# Reading the interface of a two-helix minibinder

The target is UPF0145 protein GX808_05335, from a Syntrophomonadaceae bacterium: MIITTTQTIENRSIQEYLGLVAGESIMEAHAAKEILNGIANNKDEASEIYKSKMTQARLSAIAEMIAKAEKMGADAIVAIGFNYQVIHDEMLMFATSGTAVKLAESALSM

The starting binder has 88 residues: SNPSKKQLEESLKMIKDLEKTAEEEMKKLEEMEKKAKKEEKKLKKEGDEKKLKKVRAKLRFVRHEKRNLKRIMRRLERIRKRVERELQ

A model of the two together, with the target as the first chain:
Amino acid sequence: MIITTTQTIENRSIQEYLGLVAGESIMEAHAAKEILNGIANNKDEASEIYKSKMTQARLSAIAEMIAKAEKMGADAIVAIGFNYQVIHDEMLMFATSGTAVKLAESALSM
Amino acid sequence: SNPSKKQLEESLKMIKDLEKTAEEEMKKLEEMEKKAKKEEKKLKKEGDEKKLKKVRAKLRFVRHEKRNLKRIMRRLERIRKRVERELQ
Repeated sequence: MIITTTQTIENRSIQEYLGLVAGESIMEAHAAKEILNGIANNKDEASEIYKSKMTQARLSAIAEMIAKAEKMGADAIVAIGFNYQVIHDEMLMFATSGTAVKLAESALSM
Repeated sequence: SNPSKKQLEESLKMIKDLEKTAEEEMKKLEEMEKKAKKEEKKLKKEGDEKKLKKVRAKLRFVRHEKRNLKRIMRRLERIRKRVERELQ
């Protein structure tokens, strides 16, 4: 499966637009800090655990978007975008979206 | 090179960069787990139940994060292999 931020794939026509695919990872902002304070031994470790959690949130959202596209039988996800939002001052959401497509058969011009 | 081949190579690079990020994160989690296991063993001998409870919570957190990351890495590997086949 091809993944790209561009709207098209050069020399591979879009045969079918399968639809929106998205992935989200939601973290309660204050709950995440409380968990980290409960398990971290010091401020430096708390920072590293927090960074680790943010990295995993991003990877998890991307993986869920890809999983949805795979279930739809997509050949590619185009127009991928990334965003995160604070929801109601208590939730941090990392979100990704894109368009799942089927491509025309590859021109094996290699 | 063919522009379609170029975009396949760029997609492959994006997937590989995500895999690299996941591998680096896995190494950090494994280090954290090793340190926490060492501390758990020490705290068992000392009998400090509050600190033992805290380090066991850390171990559960790390192990859960490792399982999630392995699932993500398997998915990335699957799509990488599909792109590689299209390049061949």

The binder's two helices lie across a helical face of the target, running from Ile35 to Glu70, and its ends reach the target's N-terminal residues, Met1 to Arg12. Every structure and outcome here is computed, not measured. Each mutant is built on and compared with the reference, meaning the best design so far.

## 1. Binder positions 22, 54 and 68

What happens with valine in place of Ala22, phenylalanine in place of Lys54 and tyrosine in place of Asn68? Ala22 grazes the target's Leu59, and Asn68 its Gln56 and Ser60. Lys54 lies against its Gly38 and Ile39 and hydrogen-bonds to its Ala40 backbone.

Predicted binding is greatly reduced. Val22 meets the target's Leu59 and Tyr68 bonds to its Ser60, but Phe54 cannot make the lysine's hydrogen bond, and binder Ile72 loses touch with that serine. No single substitution can be blamed.

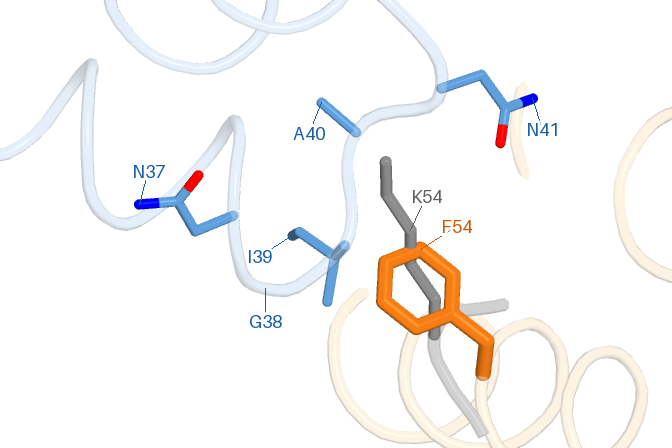
Phenylalanine (orange) in place of Lys54 (gray), beside target Gly38, Ile39 and Ala40 (blue). The close-ups each come from a single predicted structure, whose polar contacts are dashed; the text goes by what most predictions agree on, which may be fewer bonds.

## 2. Binder positions 72, 75 and 86

How about phenylalanine in place of Ile72, glutamate in place of Arg75 and valine in place of Glu86? Ile72 covers the target's Leu59, Ser60 and Ala63. Arg75 runs along its Ala63, Ile66 and Ala67 to pair with its Glu70, and Glu86 pairs with its Arg12.

This mutant scores below the reference. Phe72 keeps part of the packing, but both salt bridges disappear, and Glu75 sits near the target's like-charged Glu70. Poorer charge matching is a plausible cause.

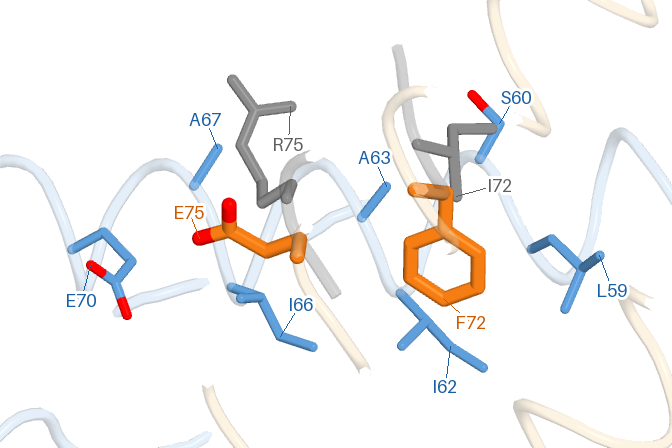
Phenylalanine in place of Ile72 and glutamate in place of Arg75, with target Leu59, Ala63 and Glu70.

## 3. Binder position 28

Lys28 has no lasting contact with the target. What does phenylalanine in its place do?

The mutant is predicted to bind better and becomes the reference. The ring rests against the target's Glu48 and Ser52, probably widening the interface without sacrificing an existing interaction.

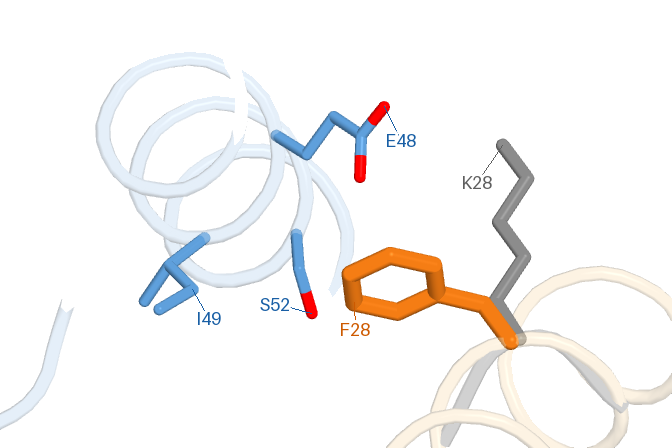
Phenylalanine in place of Lys28, with target Glu48, Ile49 and Ser52.

## 4. Binder positions 25, 72 and 82

What follows from aspartate in place of Glu25, arginine in place of Ile72 and asparagine in place of Arg82? Glu25 hydrogen-bonds to the target's Ser52, and Ile72 sits by its Leu59. Arg82 touches its Met1 and pairs with its Asp75.

The design is far less likely to bind, by the model. Asp25 keeps the serine bond and Arg72 finds the target's Gln56, but Asn82 loses contact. The missing salt bridge may matter, as may a charge beside the target's greasy Leu59.

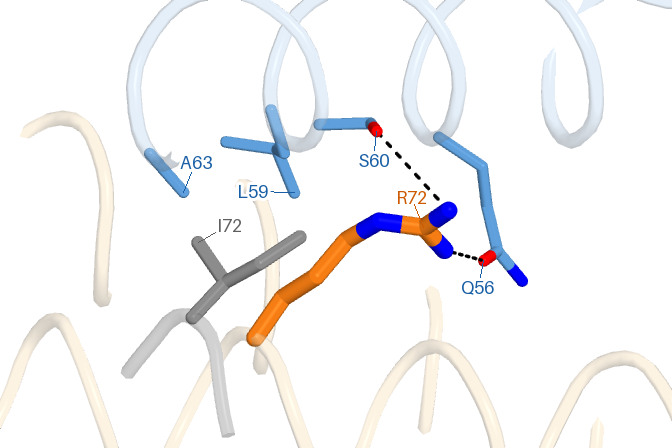
Arginine in place of Ile72, with target Gln56, Leu59 and Ser60.

## 5. Binder position 65

Glu65 forms a salt bridge with the target's Lys53 and hydrogen-bonds to its Gln56. How does leucine in place of Glu65 fare?

It is predicted to bind much more weakly. Leu65 stays against the target's Gln56, with a backbone hydrogen bond, but neither it nor binder Phe61 now touches the target's Lys53. In this setting, apparently, nothing compensates for the lost polar contacts.

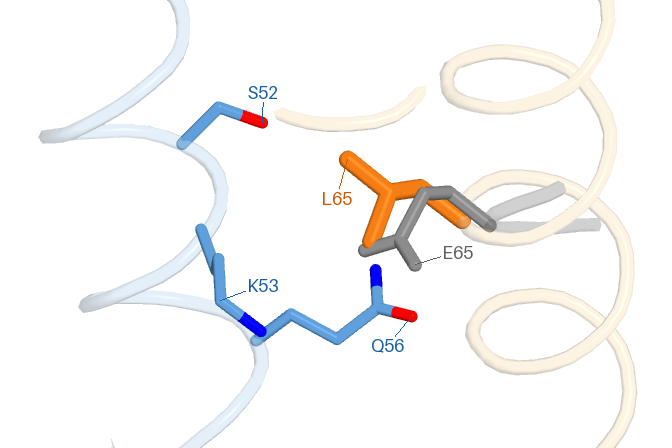
Leucine in place of Glu65, with target Ser52, Lys53 and Gln56.

## 6. Binder positions 3, 11 and 39

What of lysine in place of Pro3, aspartate in place of Ser11 and arginine in place of Glu39? Pro3 leans on the target's Glu10, Ser11 hydrogen-bonds to its Ile3 backbone, and Glu39 brushes its Asn41.

The mutant scores far below the reference. Lys3 and Arg39 find no partner, and Asp11 loses the backbone bond, only skimming the target's Ile2. A carboxylate probably suits this nonpolar stretch poorly, though its effect is not isolated.

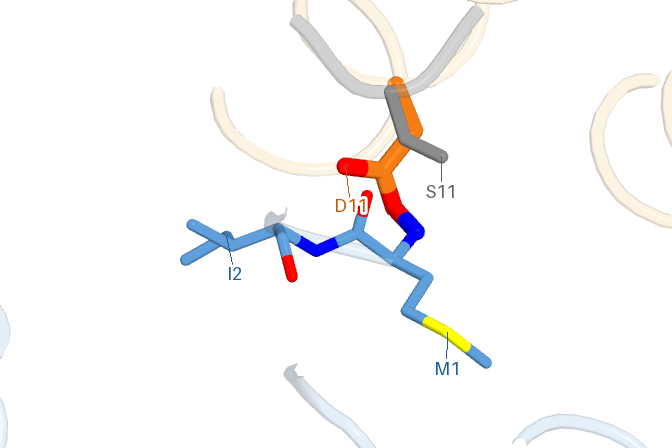
Aspartate in place of Ser11, near target Met1 and Ile2, with the old binder laid onto the new pose.

## 7. Binder positions 2, 3 and 57

Suppose we put isoleucine in place of Asn2, arginine in place of Pro3 and isoleucine in place of Ala57? Pro3 contacts the target's Glu10, while Asn2 and Ala57 just reach its Asn11 and Ile39, respectively.

Predicted binding is reduced. Ile57 settles against the target's Ile39, but binder Ile2 makes no contact and Arg3 hardly any. Binder Gln7 also loses hydrogen bonds to the target's Thr6 and Thr8, suggesting that this end loosens.

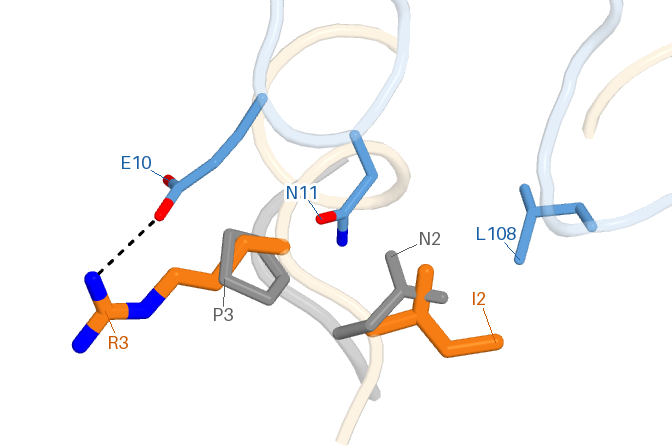
Isoleucine in place of Asn2 and arginine in place of Pro3, with target Glu10 and Asn11.

## 8. Binder positions 18, 39 and 65

What comes of alanine in place of Leu18, arginine in place of Glu39 and leucine in place of Glu65? Leu18 rests on the target's Ile62, Glu39 skims its Asn41, and Glu65 bonds to its Lys53 and Gln56.

The combination is predicted to bind worse. Ala18 no longer reaches the target's Ile62, Arg39 has no partner, and Leu65 again gives up the salt bridge. Thinner hydrophobic packing along the first helix may contribute.

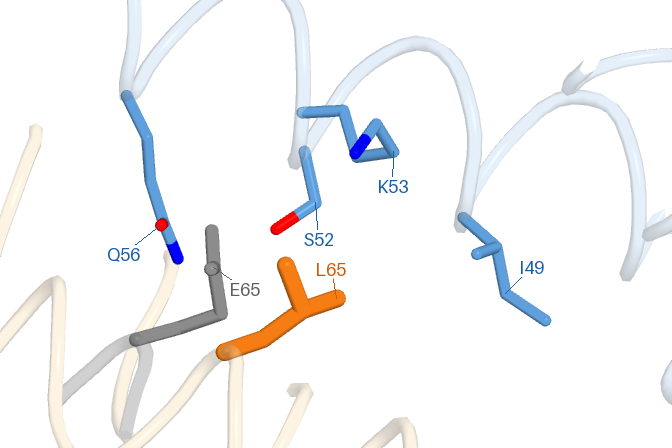
Leucine in place of Glu65, with target Ile49, Lys53 and Gln56.

## 9. Binder positions 3, 7 and 25

What about glutamate in place of Pro3, tyrosine in place of Gln7 and asparagine in place of Glu25? Pro3 touches the target's Glu10. Gln7 lies on its Ile9 and hydrogen-bonds to its Thr6, Thr8 and Glu10, and Glu25 bonds to its Ser52.

This mutant is more likely to bind, by the model, and all three substitutions enter the reference. Tyr7 covers the target's Ile2 and Ile9 while keeping the bond to its Glu10 backbone. Asn25 bonds to both the side chain and backbone of the target's Ser52. Either could explain the gain. Glu3 touches the target's Asn11 but sits near its like-charged Glu10, so it may be merely tolerated.

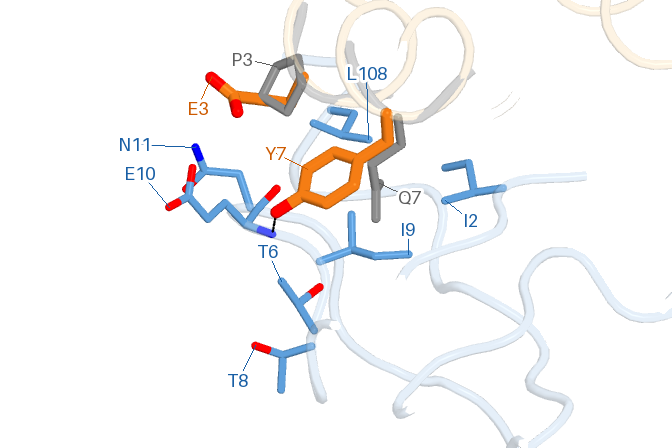
Tyrosine in place of Gln7 and glutamate in place of Pro3, with target Ile2, Ile9, Glu10 and Asn11 and the old binder laid onto the new pose.

## 10. Binder position 69

Leu69 lies against the target's Gln56. Does tyrosine in place of Leu69 change anything?

Predicted binding is essentially unchanged, so leucine stays. Tyr69 hydrogen-bonds to the target's Ser52 and Gln56, while binder Asn25 loses its bond to the Ser52 backbone. The gain and loss may cancel.

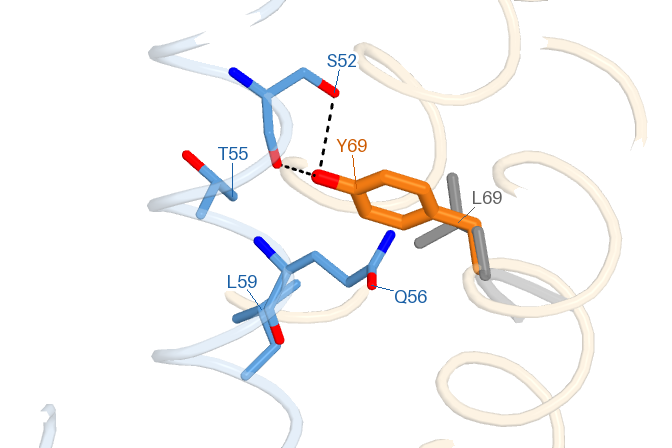
Tyrosine in place of Leu69, with target Ser52 and Gln56.

## 11. Binder position 25

Asn25 holds the target's Ser52 by side chain and backbone. What does histidine in place of Asn25 do?

It scores far below the reference. His25 bonds to the target's Ser52 and Gln56 but loses the backbone bond. Binder Phe28 parts from the target's Ile49, and binder Ile72 from its Gln56, so the larger ring probably disturbs the surrounding fit.

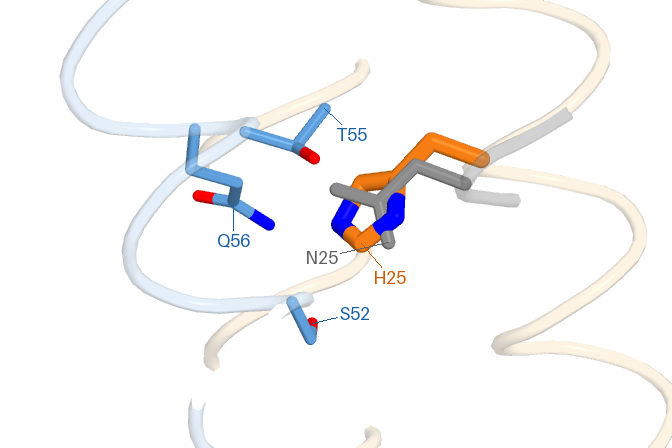
Histidine in place of Asn25, with target Ser52, Thr55 and Gln56.

## 12. Binder position 65

Glu65 still bonds to the target's Lys53 and Gln56. How does proline in place of Glu65 compare?

The mutant is predicted to bind more weakly. Pro65 loses both interactions, and binder Leu69 and Ile72 also leave the target's Gln56. Proline lacks the amide hydrogen a helix needs, so it may distort this segment.

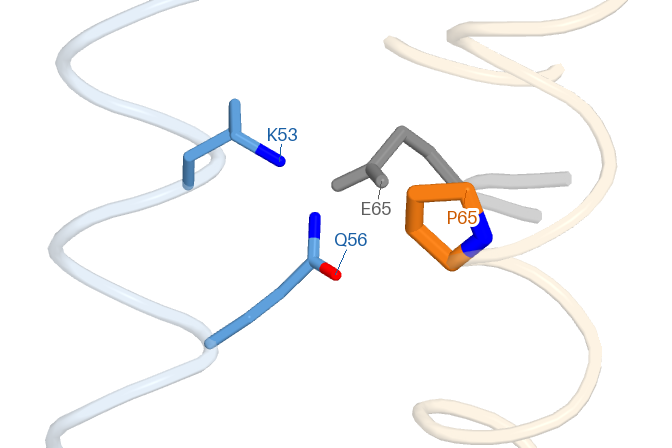
Proline in place of Glu65, with target Lys53 and Gln56.

## 13. Binder position 39

Glu39 only brushes the target's Asn41. What is the effect of valine in place of Glu39?

The two designs score about level, and glutamate remains. Val39 makes no lasting contact, suggesting that little depends on this edge position.

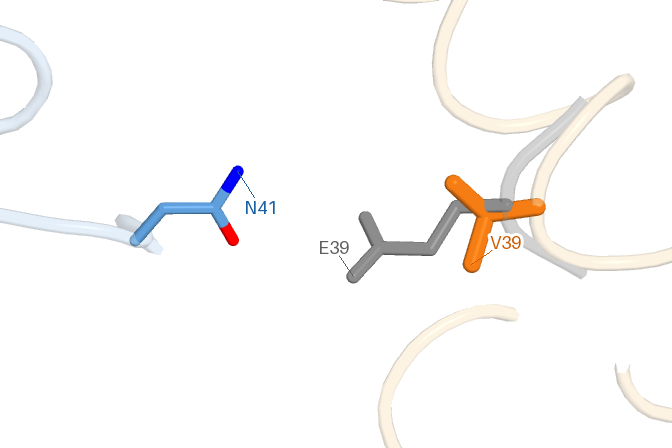
Valine in place of Glu39, near target Asn41.

## 14. Binder position 1

Ser1, at the binder's tip, has no stable partner on the target. What about methionine in place of Ser1?

Predicted binding hardly moves, and serine is kept. The methionine finds no partner either, so its hydrophobic side chain presumably has nothing to cover.

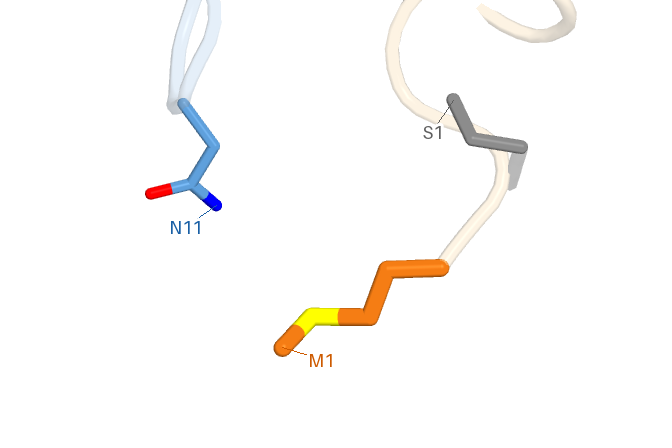
Methionine in place of Ser1, near target Asn11, with the old binder laid onto the new pose.

## 15. Binder position 65

On the present reference, what does leucine in place of Glu65 do? The glutamate pairs with the target's Lys53 and hydrogen-bonds to its Gln56.

Predicted binding is improved, and Leu65 is carried forward. It now lies against the target's Lys53 as well as its Gln56, with a backbone bond to the latter. Packing along the lysine's hydrocarbon stem may compensate for the salt bridge.

The same substitution scored far below its reference in mutant 5. Since then the binder has acquired Glu3, Tyr7 and Asn25. Asn25 works on the same part of the target and may change how the leucine sits, but that link is untested.

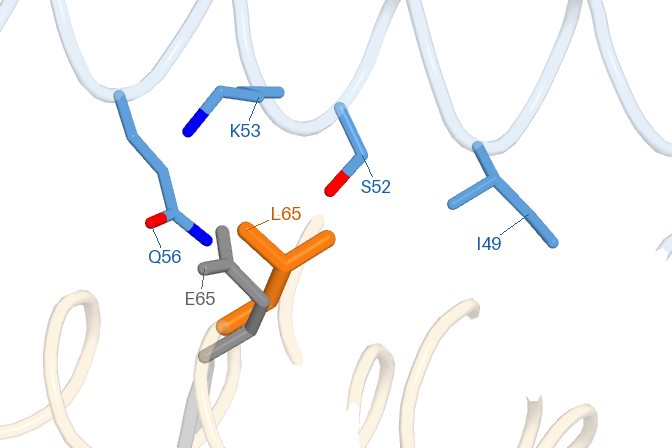
Leucine in place of Glu65, with target Ser52, Lys53 and Gln56.

## 16. Binder position 11

Ser11 hydrogen-bonds to the backbone of the target's Ile3. How does asparagine in place of Ser11 fare?

It is predicted to bind far worse, and serine stays. Asn11 touches the target's Ile3 but bonds to its Met1 backbone instead, and binder Met14 loses its hold on that isoleucine. Given the aspartate result too, the site probably needs a small hydrogen-bonding side chain.

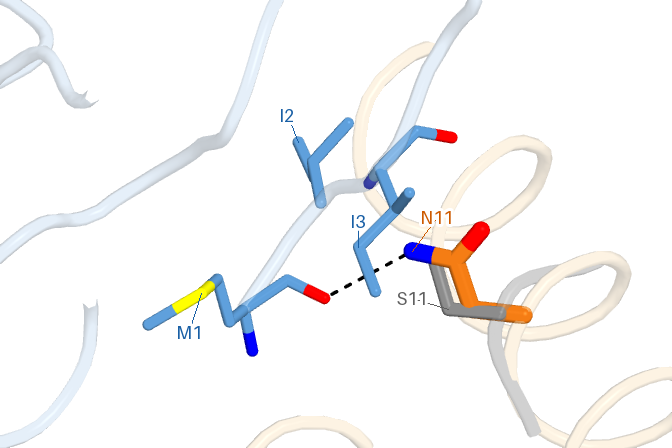
Asparagine in place of Ser11, with target Met1, Ile2 and Ile3.

## What this target wants

Mutant 15 is the best design overall. It carries Glu3, Tyr7, Asn25, Phe28 and Leu65, and scores far above the start, with a confidently predicted interface.

Its sequence is: SNESKKYLEESLKMIKDLEKTAEENMKFLEEMEKKAKKEEKKLKKEGDEKKLKKVRAKLRFVRHLKRNLKRIMRRLERIRKRVERELQ

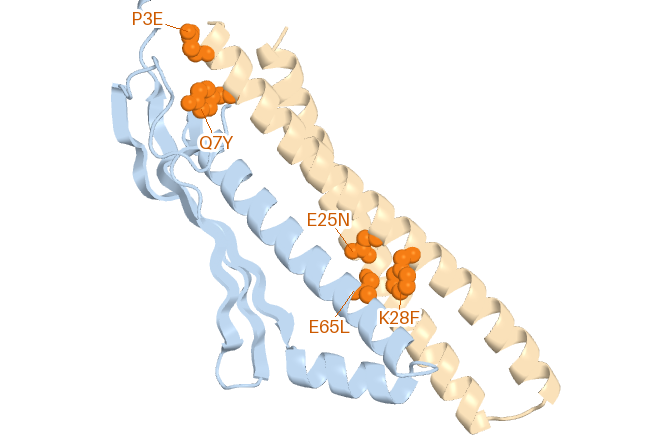
The final complex, with the target pale blue, the binder pale orange and the side chains that differ from the start as orange spheres.

On the binder's first helix, the predictions favor a small serine at 11, bonded to the target's Ile3 backbone, and an aromatic ring at 28, over its Glu48, Ile49 and Ser52. They also favor tyrosine at 7, over its Ile2 and Ile9, and asparagine at 25, against its Ser52, although these two were introduced together.

Hydrophobic side chains carry much of the remaining modelled interface. Binder Leu18 and Ile72 flank the target's Leu59, Phe61 covers its Ile35, Leu36, Ile39 and Ile49, and Ile79 meets its Ile66. Binder Lys58 and Arg82 supply positive charge opposite the target's Glu45 and Glu70. Leucine at 65 is favored only in the background with Glu3, Tyr7 and Asn25, so a rejected substitution can deserve another test once its surroundings change.

The predictions argue against larger residues at 11, histidine at 25 and proline at 65. Less directly, they argue against shrinking Leu18 or placing an acid opposite the target's Glu70. Added hydrophobicity at binder positions 1 and 39, where it finds nothing to touch, brings no predicted gain.